# An antibody Fv against a Flavobacteriaceae epimerase/dehydratase

The starting design was an antibody Fv whose heavy chain (HC) lay against a helix of the target while its light chain (LC) met neighbouring loops. The target was an NAD-dependent epimerase/dehydratase domain-containing protein from unclassified Flavobacteriaceae, possibly just one domain of it.

Target sequence: MSIPTVIVRLGGLIGKDRNPIYHLQKKIIKNPNGKINFIHKDDAVNGISTLVTNKEVNGLFNLVSPDHPTRKSYYNYVSKKYNLKDPKFENGEKIVRIINGEKITRVTKFNYSVDNLLI

Starting Fv: VH: QVQLQQSGAELVKPGASVKLSCKASGYTFTDYDIQWVKQRPGQGLEWIGEIYPDIRKANYNQKFKGKATLTVDTSSSTAYMQLSSLTSEDSAVYYCANEDDGLSYWGQGTTLTVSS VL: DVVMTQTPLSLPVSLGDQASISCRSSQSLLYGEGINFLHWYLQKPGQSPKLLIYKASNRFSGVPDRFSGSGSGTDFTLKISRVEAEDLGVYFCSQDVYSPLTFGGGTKLEIK

In silico complex, binder last:
Amino acid sequence: MSIPTVIVRLGGLIGKDRNPIYHLQKKIIKNPNGKINFIHKDDAVNGISTLVTNKEVNGLFNLVSPDHPTRKSYYNYVSKKYNLKDPKFENGEKIVRIINGEKITRVTKFNYSVDNLLI
Amino acid sequence: QVQLQQSGAELVKPGASVKLSCKASGYTFTDYDIQWVKQRPGQGLEWIGEIYPDIRKANYNQKFKGKATLTVDTSSSTAYMQLSSLTSEDSAVYYCANEDDGLSYWGQGTTLTVSS
Amino acid sequence: DVVMTQTPLSLPVSLGDQASISCRSSQSLLYGEGINFLHWYLQKPGQSPKLLIYKASNRFSGVPDRFSGSGSGTDFTLKISRVEAEDLGVYFCSQDVYSPLTFGGGTKLEIK
Repeated sequence: MSIPTVIVRLGGLIGKDRNPIYHLQKKIIKNPNGKINFIHKDDAVNGISTLVTNKEVNGLFNLVSPDHPTRKSYYNYVSKKYNLKDPKFENGEKIVRIINGEKITRVTKFNYSVDNLLI
Repeated sequence: QVQLQQSGAELVKPGASVKLSCKASGYTFTDYDIQWVKQRPGQGLEWIGEIYPDIRKANYNQKFKGKATLTVDTSSSTAYMQLSSLTSEDSAVYYCANEDDGLSYWGQGTTLTVSS
Repeated sequence: DVVMTQTPLSLPVSLGDQASISCRSSQSLLYGEGINFLHWYLQKPGQSPKLLIYKASNRFSGVPDRFSGSGSGTDFTLKISRVEAEDLGVYFCSQDVYSPLTFGGGTKLEIK
């Protein structure tokens, strides 16, 4: 008999008073055309809870919001919303990677409740 | 190759509104913002505002708040600028441009003439 | 608003001459880790502007190496080592450190 194993990989965690933009003040942000791969803390907690309580699932799950704005648009918007200085960007290695978080929604009843990260 | 194809010249009366279009091709429309710039005859360039197509949010030069409204239709890779309550001061060539390191690629411009 | 002042307003040249255009900003354009957010554009007669130089000194794709940009903070220079007929038109500098984005008034490069 094998013991079910669930491995969870979270996107960048955001929530009230937690956002990477606070650590990026006065810095030039790289890879502006790259994509955001974040998850809201409420969805992270609920997703983990769903996986732990569902005895019929095992394997690797990415918990990443389906909302993937560019780093440039996201950080410009949240900076204005949070009344911070406008960020500035520098092109670098262009890596356009979207991490797919849909598996949990296909094999459980979990749905992302915070699927617009501009909050 | 990157192209921004703008709508044709417009002749309109004072007090009317007009909606100018800017169709993008040759790149992923939602990866770059669209900037709008005004150029009156014999004058320099004025920044109107920008729109981020992926999140559909716009920022405006305060001078153009209430005058310009920026929108996008991502299914057609097209940006729009509506200009309202037109006066002769709105007669100009209007450009769209995508932004990367500076205003990298520009449309051909749309000439707007406001005449009574 | 950041005021961008270009000199001269008109620059008559002979083909093959070196040309130099100055741009001065009312505020420093140096940001973060020492990057100047100053850009240069050329508008040829009857055409839209085209990007030449970004972030003070970087040539945009396809721009000939006879174009060079220099300067830092508030004072910037665009140089053309040997003017060709295709270089004629109006040159604009711009800044995008501060909102709103602002442009210089232009420098017309023309045959004397």

Every structure and binding outcome here came from prediction, not measurement. Numbering runs sequentially along each chain, and residues without an HC or LC label belong to the target.

CDR-H2 covered the target helix from Ser73 to Lys80. HC Asp33 and HC Glu99 formed salt bridges with Lys72, HC Asp31 paired with Lys35, and CDR-H3 reached Asn91. CDR-L1 rested on Ile28 and Lys88.

## CDR-H2 and CDR-H3

The first mutant was HC p.Lys57Pro + p.Asp100Tyr. The lysine had rested against target Tyr77, and the aspartate had hydrogen-bonded to Asn91. Through these mutations, predicted affinity fell sharply. No reliable complex emerged. Proline may have distorted CDR-H2, or tyrosine crowded CDR-H3, but their effects could not be separated.

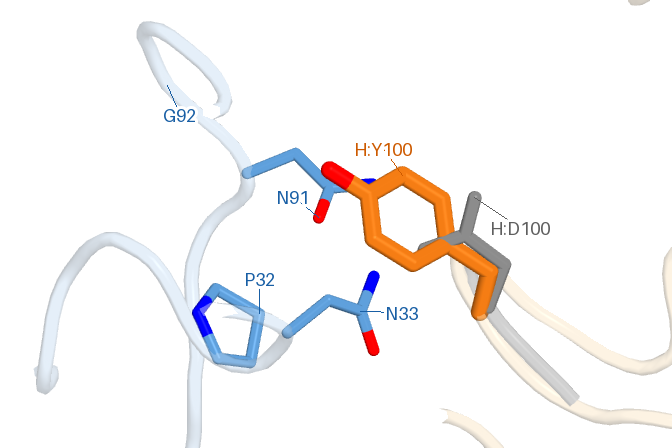
HC p.Asp100Tyr overlaid on the earlier pose near Asn33 and Asn91, with the old side chain gray, the new one orange and target residues blue. Dashes in these pictures mark polar contacts in a single prediction; the discussion ignores those that don't recur across predictions.

HC p.Ile55Phe replaced an isoleucine nestled among target Ser73, Tyr77 and Leu118. For predicted binding, it was very harmful. The Fv could not be placed with confidence, perhaps because a rigid ring was too large for that niche.

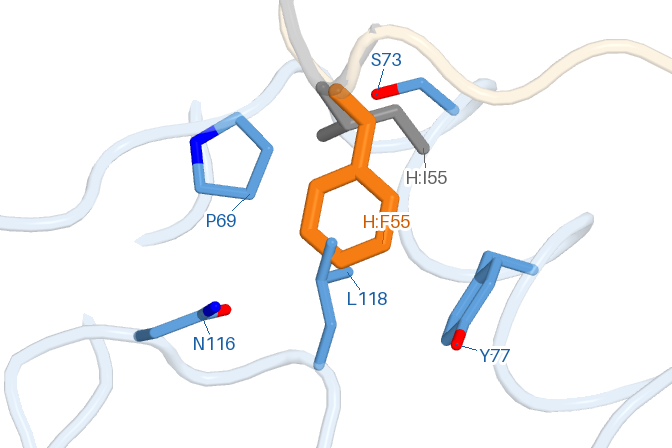
HC p.Ile55Phe overlaid on the earlier pose near Ser73, Tyr77 and Leu118.

HC p.Asp101Gly removed a CDR-H3 side chain that hydrogen-bonded to target Asn91. The mutant was predicted to associate more readily than the starting design and became the current lead. Glycine only grazed Asn91, but LC Tyr54 and LC Lys55 now engaged it, and HC Asp100 bonded to it through its backbone instead. Despite lost contacts with Tyr77 and Glu90, the extra room and flexibility may have let the target loop settle between the chains.

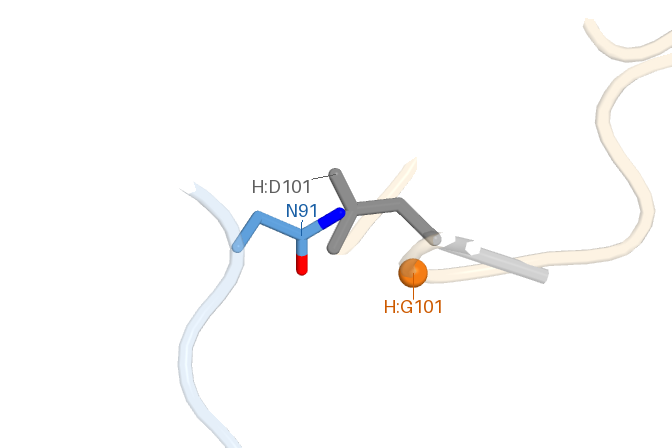
HC p.Asp101Gly beside target Asn91.

## The light chain around Ile28 and Lys88

LC p.Gly32Val added a side chain where glycine had scarcely reached target Lys26. The mutant's predicted grip was about the same as the current lead's, so it was set aside. Valine lay against Lys26, Lys27 and Ile28, and LC Glu33 also met Ile28, but these extra contacts apparently added little.

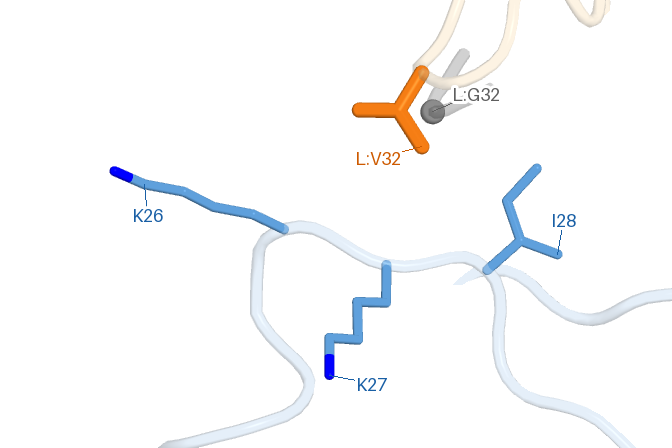
LC p.Gly32Val beside target Lys26, Lys27 and Ile28.

LC p.Gly32Val + p.Asp96Asn paired that valine with a change in CDR-L3, where the aspartate had made a backbone hydrogen bond to target Lys88. With both, predicted affinity dropped steeply, and no dependable pose was found. Since valine alone had been tolerated, suspicion fell on the asparagine.

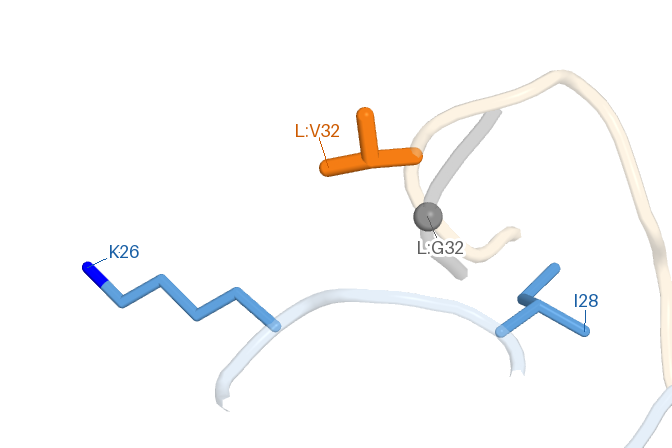
LC p.Gly32Val overlaid on the earlier pose near Lys26 and Ile28.

LC p.Phe37Tyr added a hydroxyl to a ring pressed against target Ile28 and Lys88. This small change greatly lowered predicted affinity and left the docking uncertain. The hydroxyl may have lacked room, or been buried without a partner.

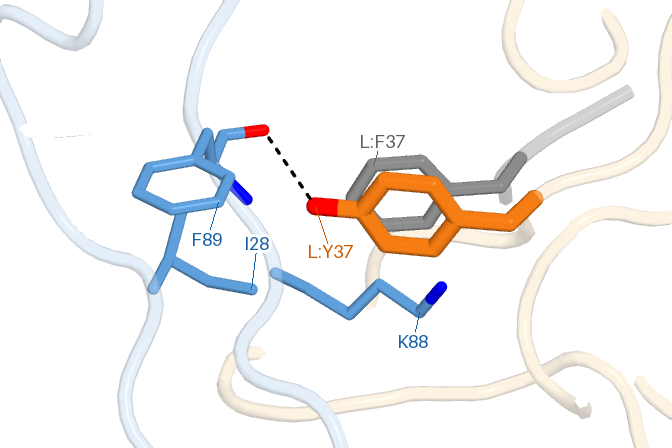
LC p.Phe37Tyr near target Ile28, Lys88 and Phe89.

Next came LC p.Asp96Asn alone, at the residue whose backbone bonded to target Lys88. Its effect on predicted binding was severely harmful. The bond survived, and only the packing of LC Lys55 on Asn91 was lost, so the contacts explained little. The negative charge may have mattered beside this lysine-rich surface, or helped to shape the loop.

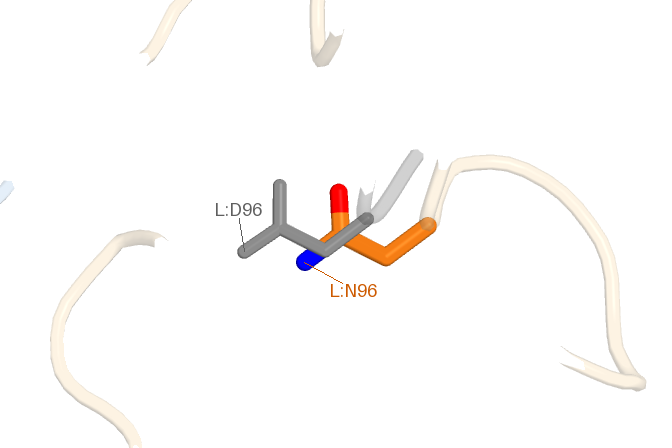
Close-up of LC p.Asp96Asn, with no target residue near enough to draw.

## CDR-H2 together with CDR-L1

HC p.Tyr52Pro + HC p.Ile55Leu + LC p.Ile35Asn altered both chains. The tyrosine had covered target Lys72, Ser73 and Asn76, hydrogen-bonding to the last. HC Ile55 had touched Ser73 and Leu118, and LC Ile35 had touched Ile28. The mutant was expected to associate far less readily than the current lead, and it gave no trustworthy pose. Losing an aromatic ring and a nonpolar contact could both have hurt, though no single mutation could be blamed.

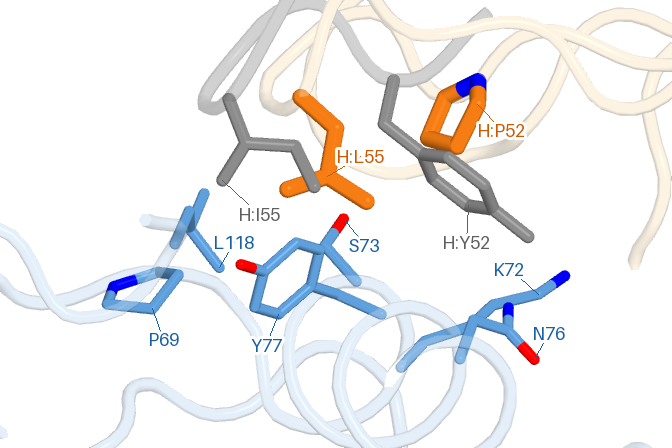
HC p.Tyr52Pro + p.Ile55Leu near target Lys72, Ser73, Asn76, Tyr77 and Leu118.

HC p.Tyr52Phe + LC p.Gly32Val removed the hydroxyl from the ring that bonded to target Asn76 and again replaced the glycine near Lys26. The modelled grip was tighter than before, and this became the current lead. Phenylalanine kept the packing on Lys72, Ser73 and Asn76, while valine covered Lys26 through Ile28. HC Asn59 took over bonding to Asn76, and HC Asp100 bonded to the Gly92 backbone. Valine alone had been neutral, so the gain probably came from phenylalanine or from the pairing.

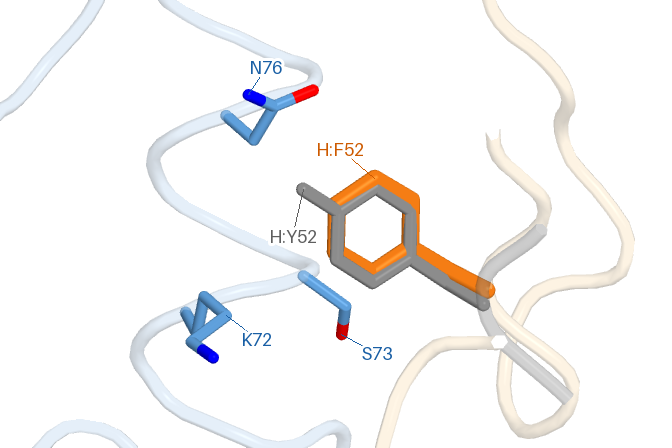
HC p.Tyr52Phe against target Lys72, Ser73 and Asn76.

HC p.Phe52Tyr + LC p.Phe37Tyr put hydroxyls on two rings, one on target Lys72, Ser73 and Asn76, the other on Ile28 and Lys88. With this pair, computed affinity fell heavily. No convincing complex formed, just as with LC Tyr37 alone, so the result said little about HC position 52.

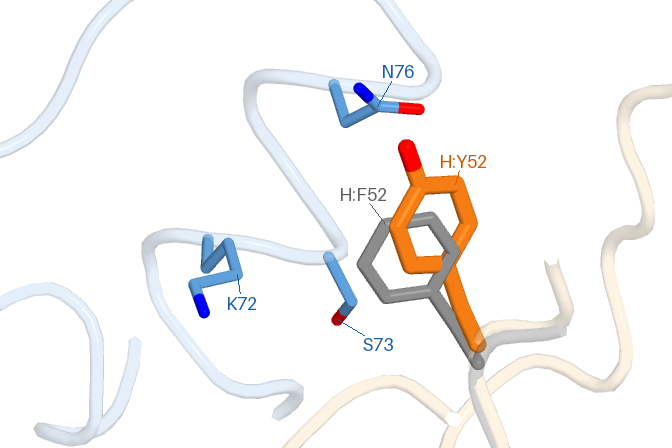
HC p.Phe52Tyr overlaid on the earlier pose near Lys72, Ser73 and Asn76.

## The Tyr77 helix and the Ile28 rim

HC p.Lys57Trp replaced a lysine lying against target Tyr77 and Leu118. Through this mutation, predicted affinity rose, and the mutant became the current lead. Tryptophan spanned Asn76, Tyr77 and Lys80, while HC Asn59 gave up its contacts with Asn76 and Lys80. The broad ring probably covered the helix better, and removing a positive charge near Lys80 may have helped.

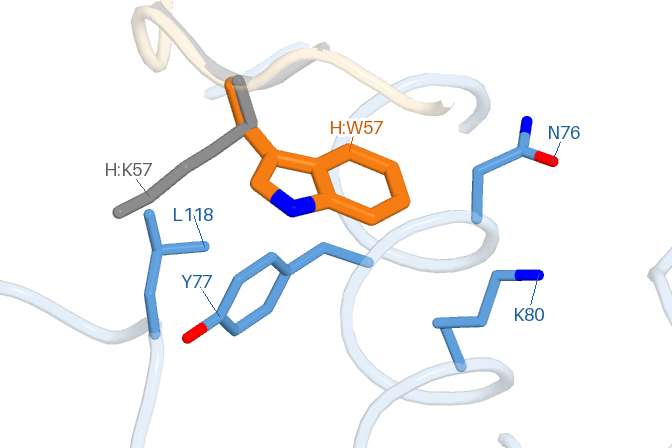
HC p.Lys57Trp near target Asn76, Tyr77, Lys80 and Leu118.

HC p.Ile55Thr put a smaller, polar residue where isoleucine touched target Ser73, Tyr77 and Leu118. For modelled binding, it was highly damaging. Threonine hydrogen-bonded to Ser73 and still touched Leu118, but lost Tyr77. Neither that bond nor new contacts at Asn33 and Thr70 compensated. Together with the phenylalanine result, this suggested a niche suited to a medium-sized nonpolar side chain.

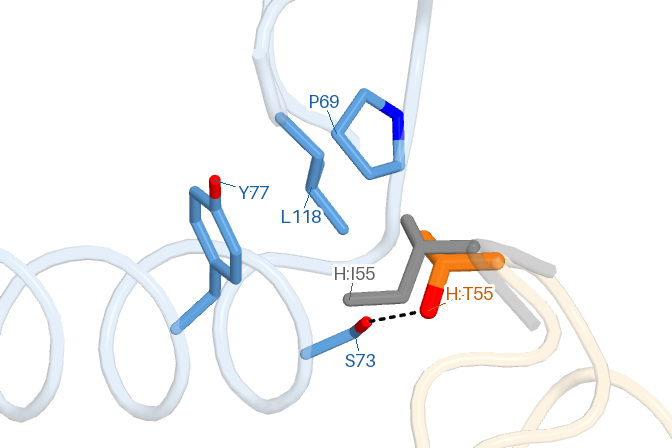
HC p.Ile55Thr near target Ser73, Tyr77 and Leu118.

LC p.Glu33Asp shortened a side chain that leaned on target Ile28. The mutant was predicted to associate about as readily as the current lead and was not kept. Aspartate hardly reached Ile28, suggesting that this contact had contributed little.

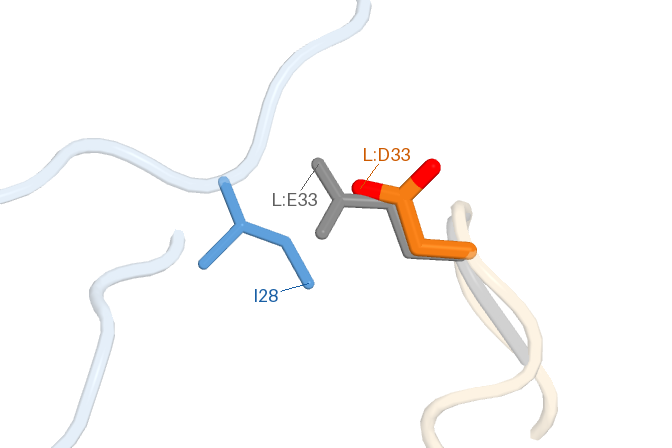
LC p.Glu33Asp beside target Ile28.

HC p.Trp57Leu exchanged the ring spanning target Asn76, Tyr77 and Lys80 for a branched side chain. Its predicted grip was far looser than before. Leucine touched only Tyr77, which HC Ile55 no longer reached, and a new backbone bond from HC Gly101 to Asn91 did not make up the loss. Nonpolar character alone was apparently insufficient without tryptophan's breadth.

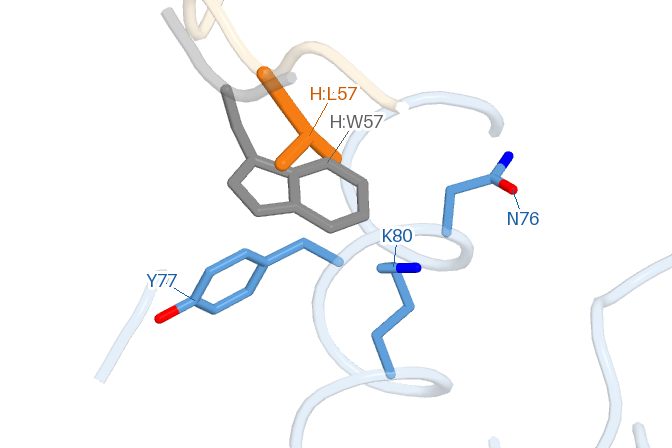
HC p.Trp57Leu near target Asn76, Tyr77 and Lys80.

## The light chain along the target's loops

LC p.Lys55Arg changed a lysine that hydrogen-bonded to the target's Phe89 backbone and to Asn91, against which it also packed. With arginine, predicted affinity stayed roughly where it was, and the lysine was retained. The Phe89 bond persisted, while both this position and LC Tyr54 lost touch with Asn91. Those particular Asn91 contacts seemed dispensable.

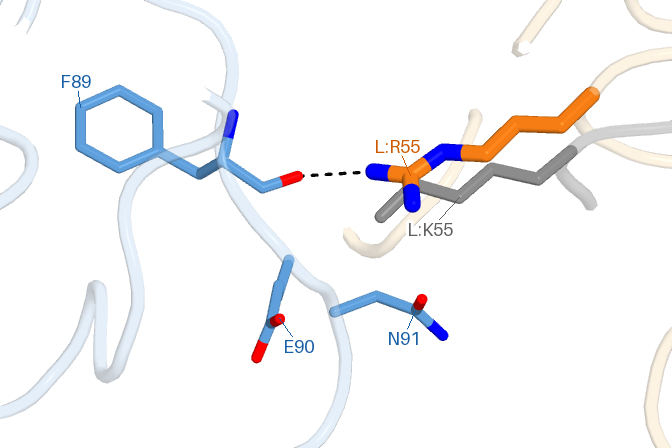
LC p.Lys55Arg near target Phe89, Glu90 and Asn91.

LC p.Val32Ala trimmed the side chain covering target Lys26, Lys27 and Ile28. Through this change, computed affinity held about steady, and valine stayed. Alanine touched only Ile28. As in the earlier comparison of glycine and valine, size seemed to matter little here.

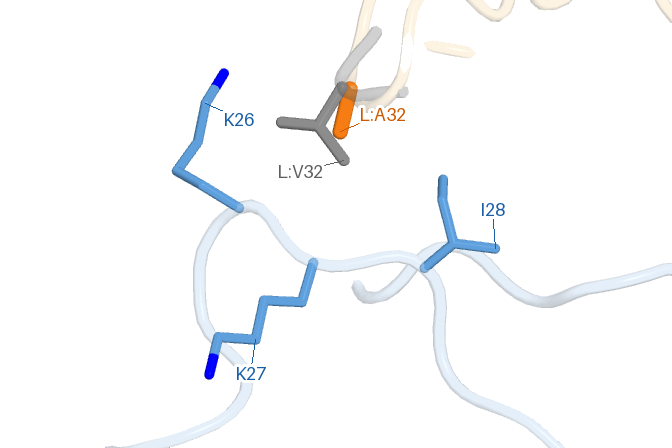
LC p.Val32Ala near target Lys26, Lys27 and Ile28.

LC p.Tyr54Gln + p.Val97Leu + p.Ser99Lys changed a framework tyrosine resting on target Asn91, a valine whose backbone bonded to Lys88, and a serine that just brushed Asp86. For predicted binding, the combination was beneficial, and it became the current lead. Glutamine hydrogen-bonded to Asn91, leucine added packing on Lys88 while keeping the backbone bond, and lysine lay against Asp86, possibly helped by their opposite charges. HC Asp100 also packed against Asn91, and LC Tyr31 bonded to the Lys27 backbone. None of the mutations was tested alone, so the credit belonged to the set.

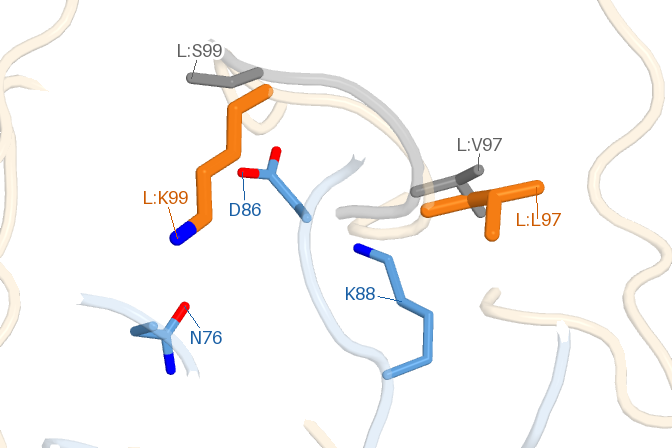
LC p.Val97Leu + p.Ser99Lys near target Asn76, Asp86 and Lys88.

## The interface as a whole

That mutant was the best overall, with a confidently modelled interface and far stronger predicted binding than the start. It carried HC p.Tyr52Phe + p.Lys57Trp + p.Asp101Gly and LC p.Gly32Val + p.Tyr54Gln + p.Val97Leu + p.Ser99Lys.

Final Fv: VH: QVQLQQSGAELVKPGASVKLSCKASGYTFTDYDIQWVKQRPGQGLEWIGEIFPDIRWANYNQKFKGKATLTVDTSSSTAYMQLSSLTSEDSAVYYCANEDGGLSYWGQGTTLTVSS VL: DVVMTQTPLSLPVSLGDQASISCRSSQSLLYVEGINFLHWYLQKPGQSPKLLIQKASNRFSGVPDRFSGSGSGTDFTLKISRVEAEDLGVYFCSQDLYKPLTFGGGTKLEIK

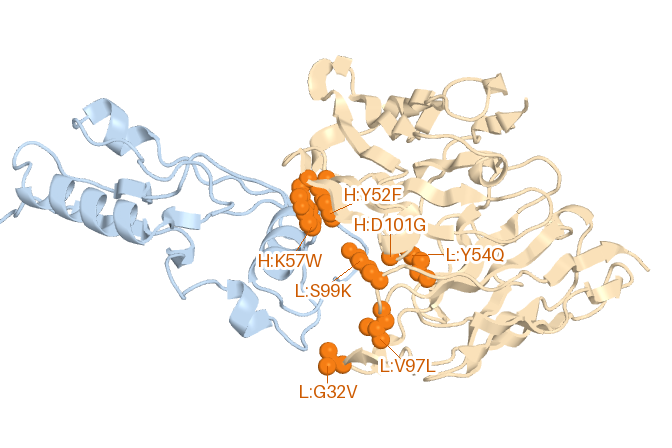
The final complex, with the target pale blue, the binder pale orange and side chains that differ from the start as orange spheres.

On the target helix, the predictions favored shaped, largely nonpolar packing: phenylalanine at HC 52, isoleucine at HC 55 and broad tryptophan at HC 57. Around these, HC Asp31, HC Asp33 and HC Glu99 paired with target lysines, and HC Asp54 bonded to Thr70 and Ser73, although none was varied.

On the loops, they favored phenylalanine at LC 37 against Ile28 and Lys88, aspartate at LC 96, and glycine at HC 101 beside Asn91. LC Gln54, LC Leu97 and LC Lys99 were favored as a group, while LC 32, 33 and 55 tolerated the modest changes tried.

The predictions argued against a bulky ring or a small polar residue at HC 55, shrinking HC 57 to leucine, adding a hydroxyl at LC 37, and neutralizing LC 96.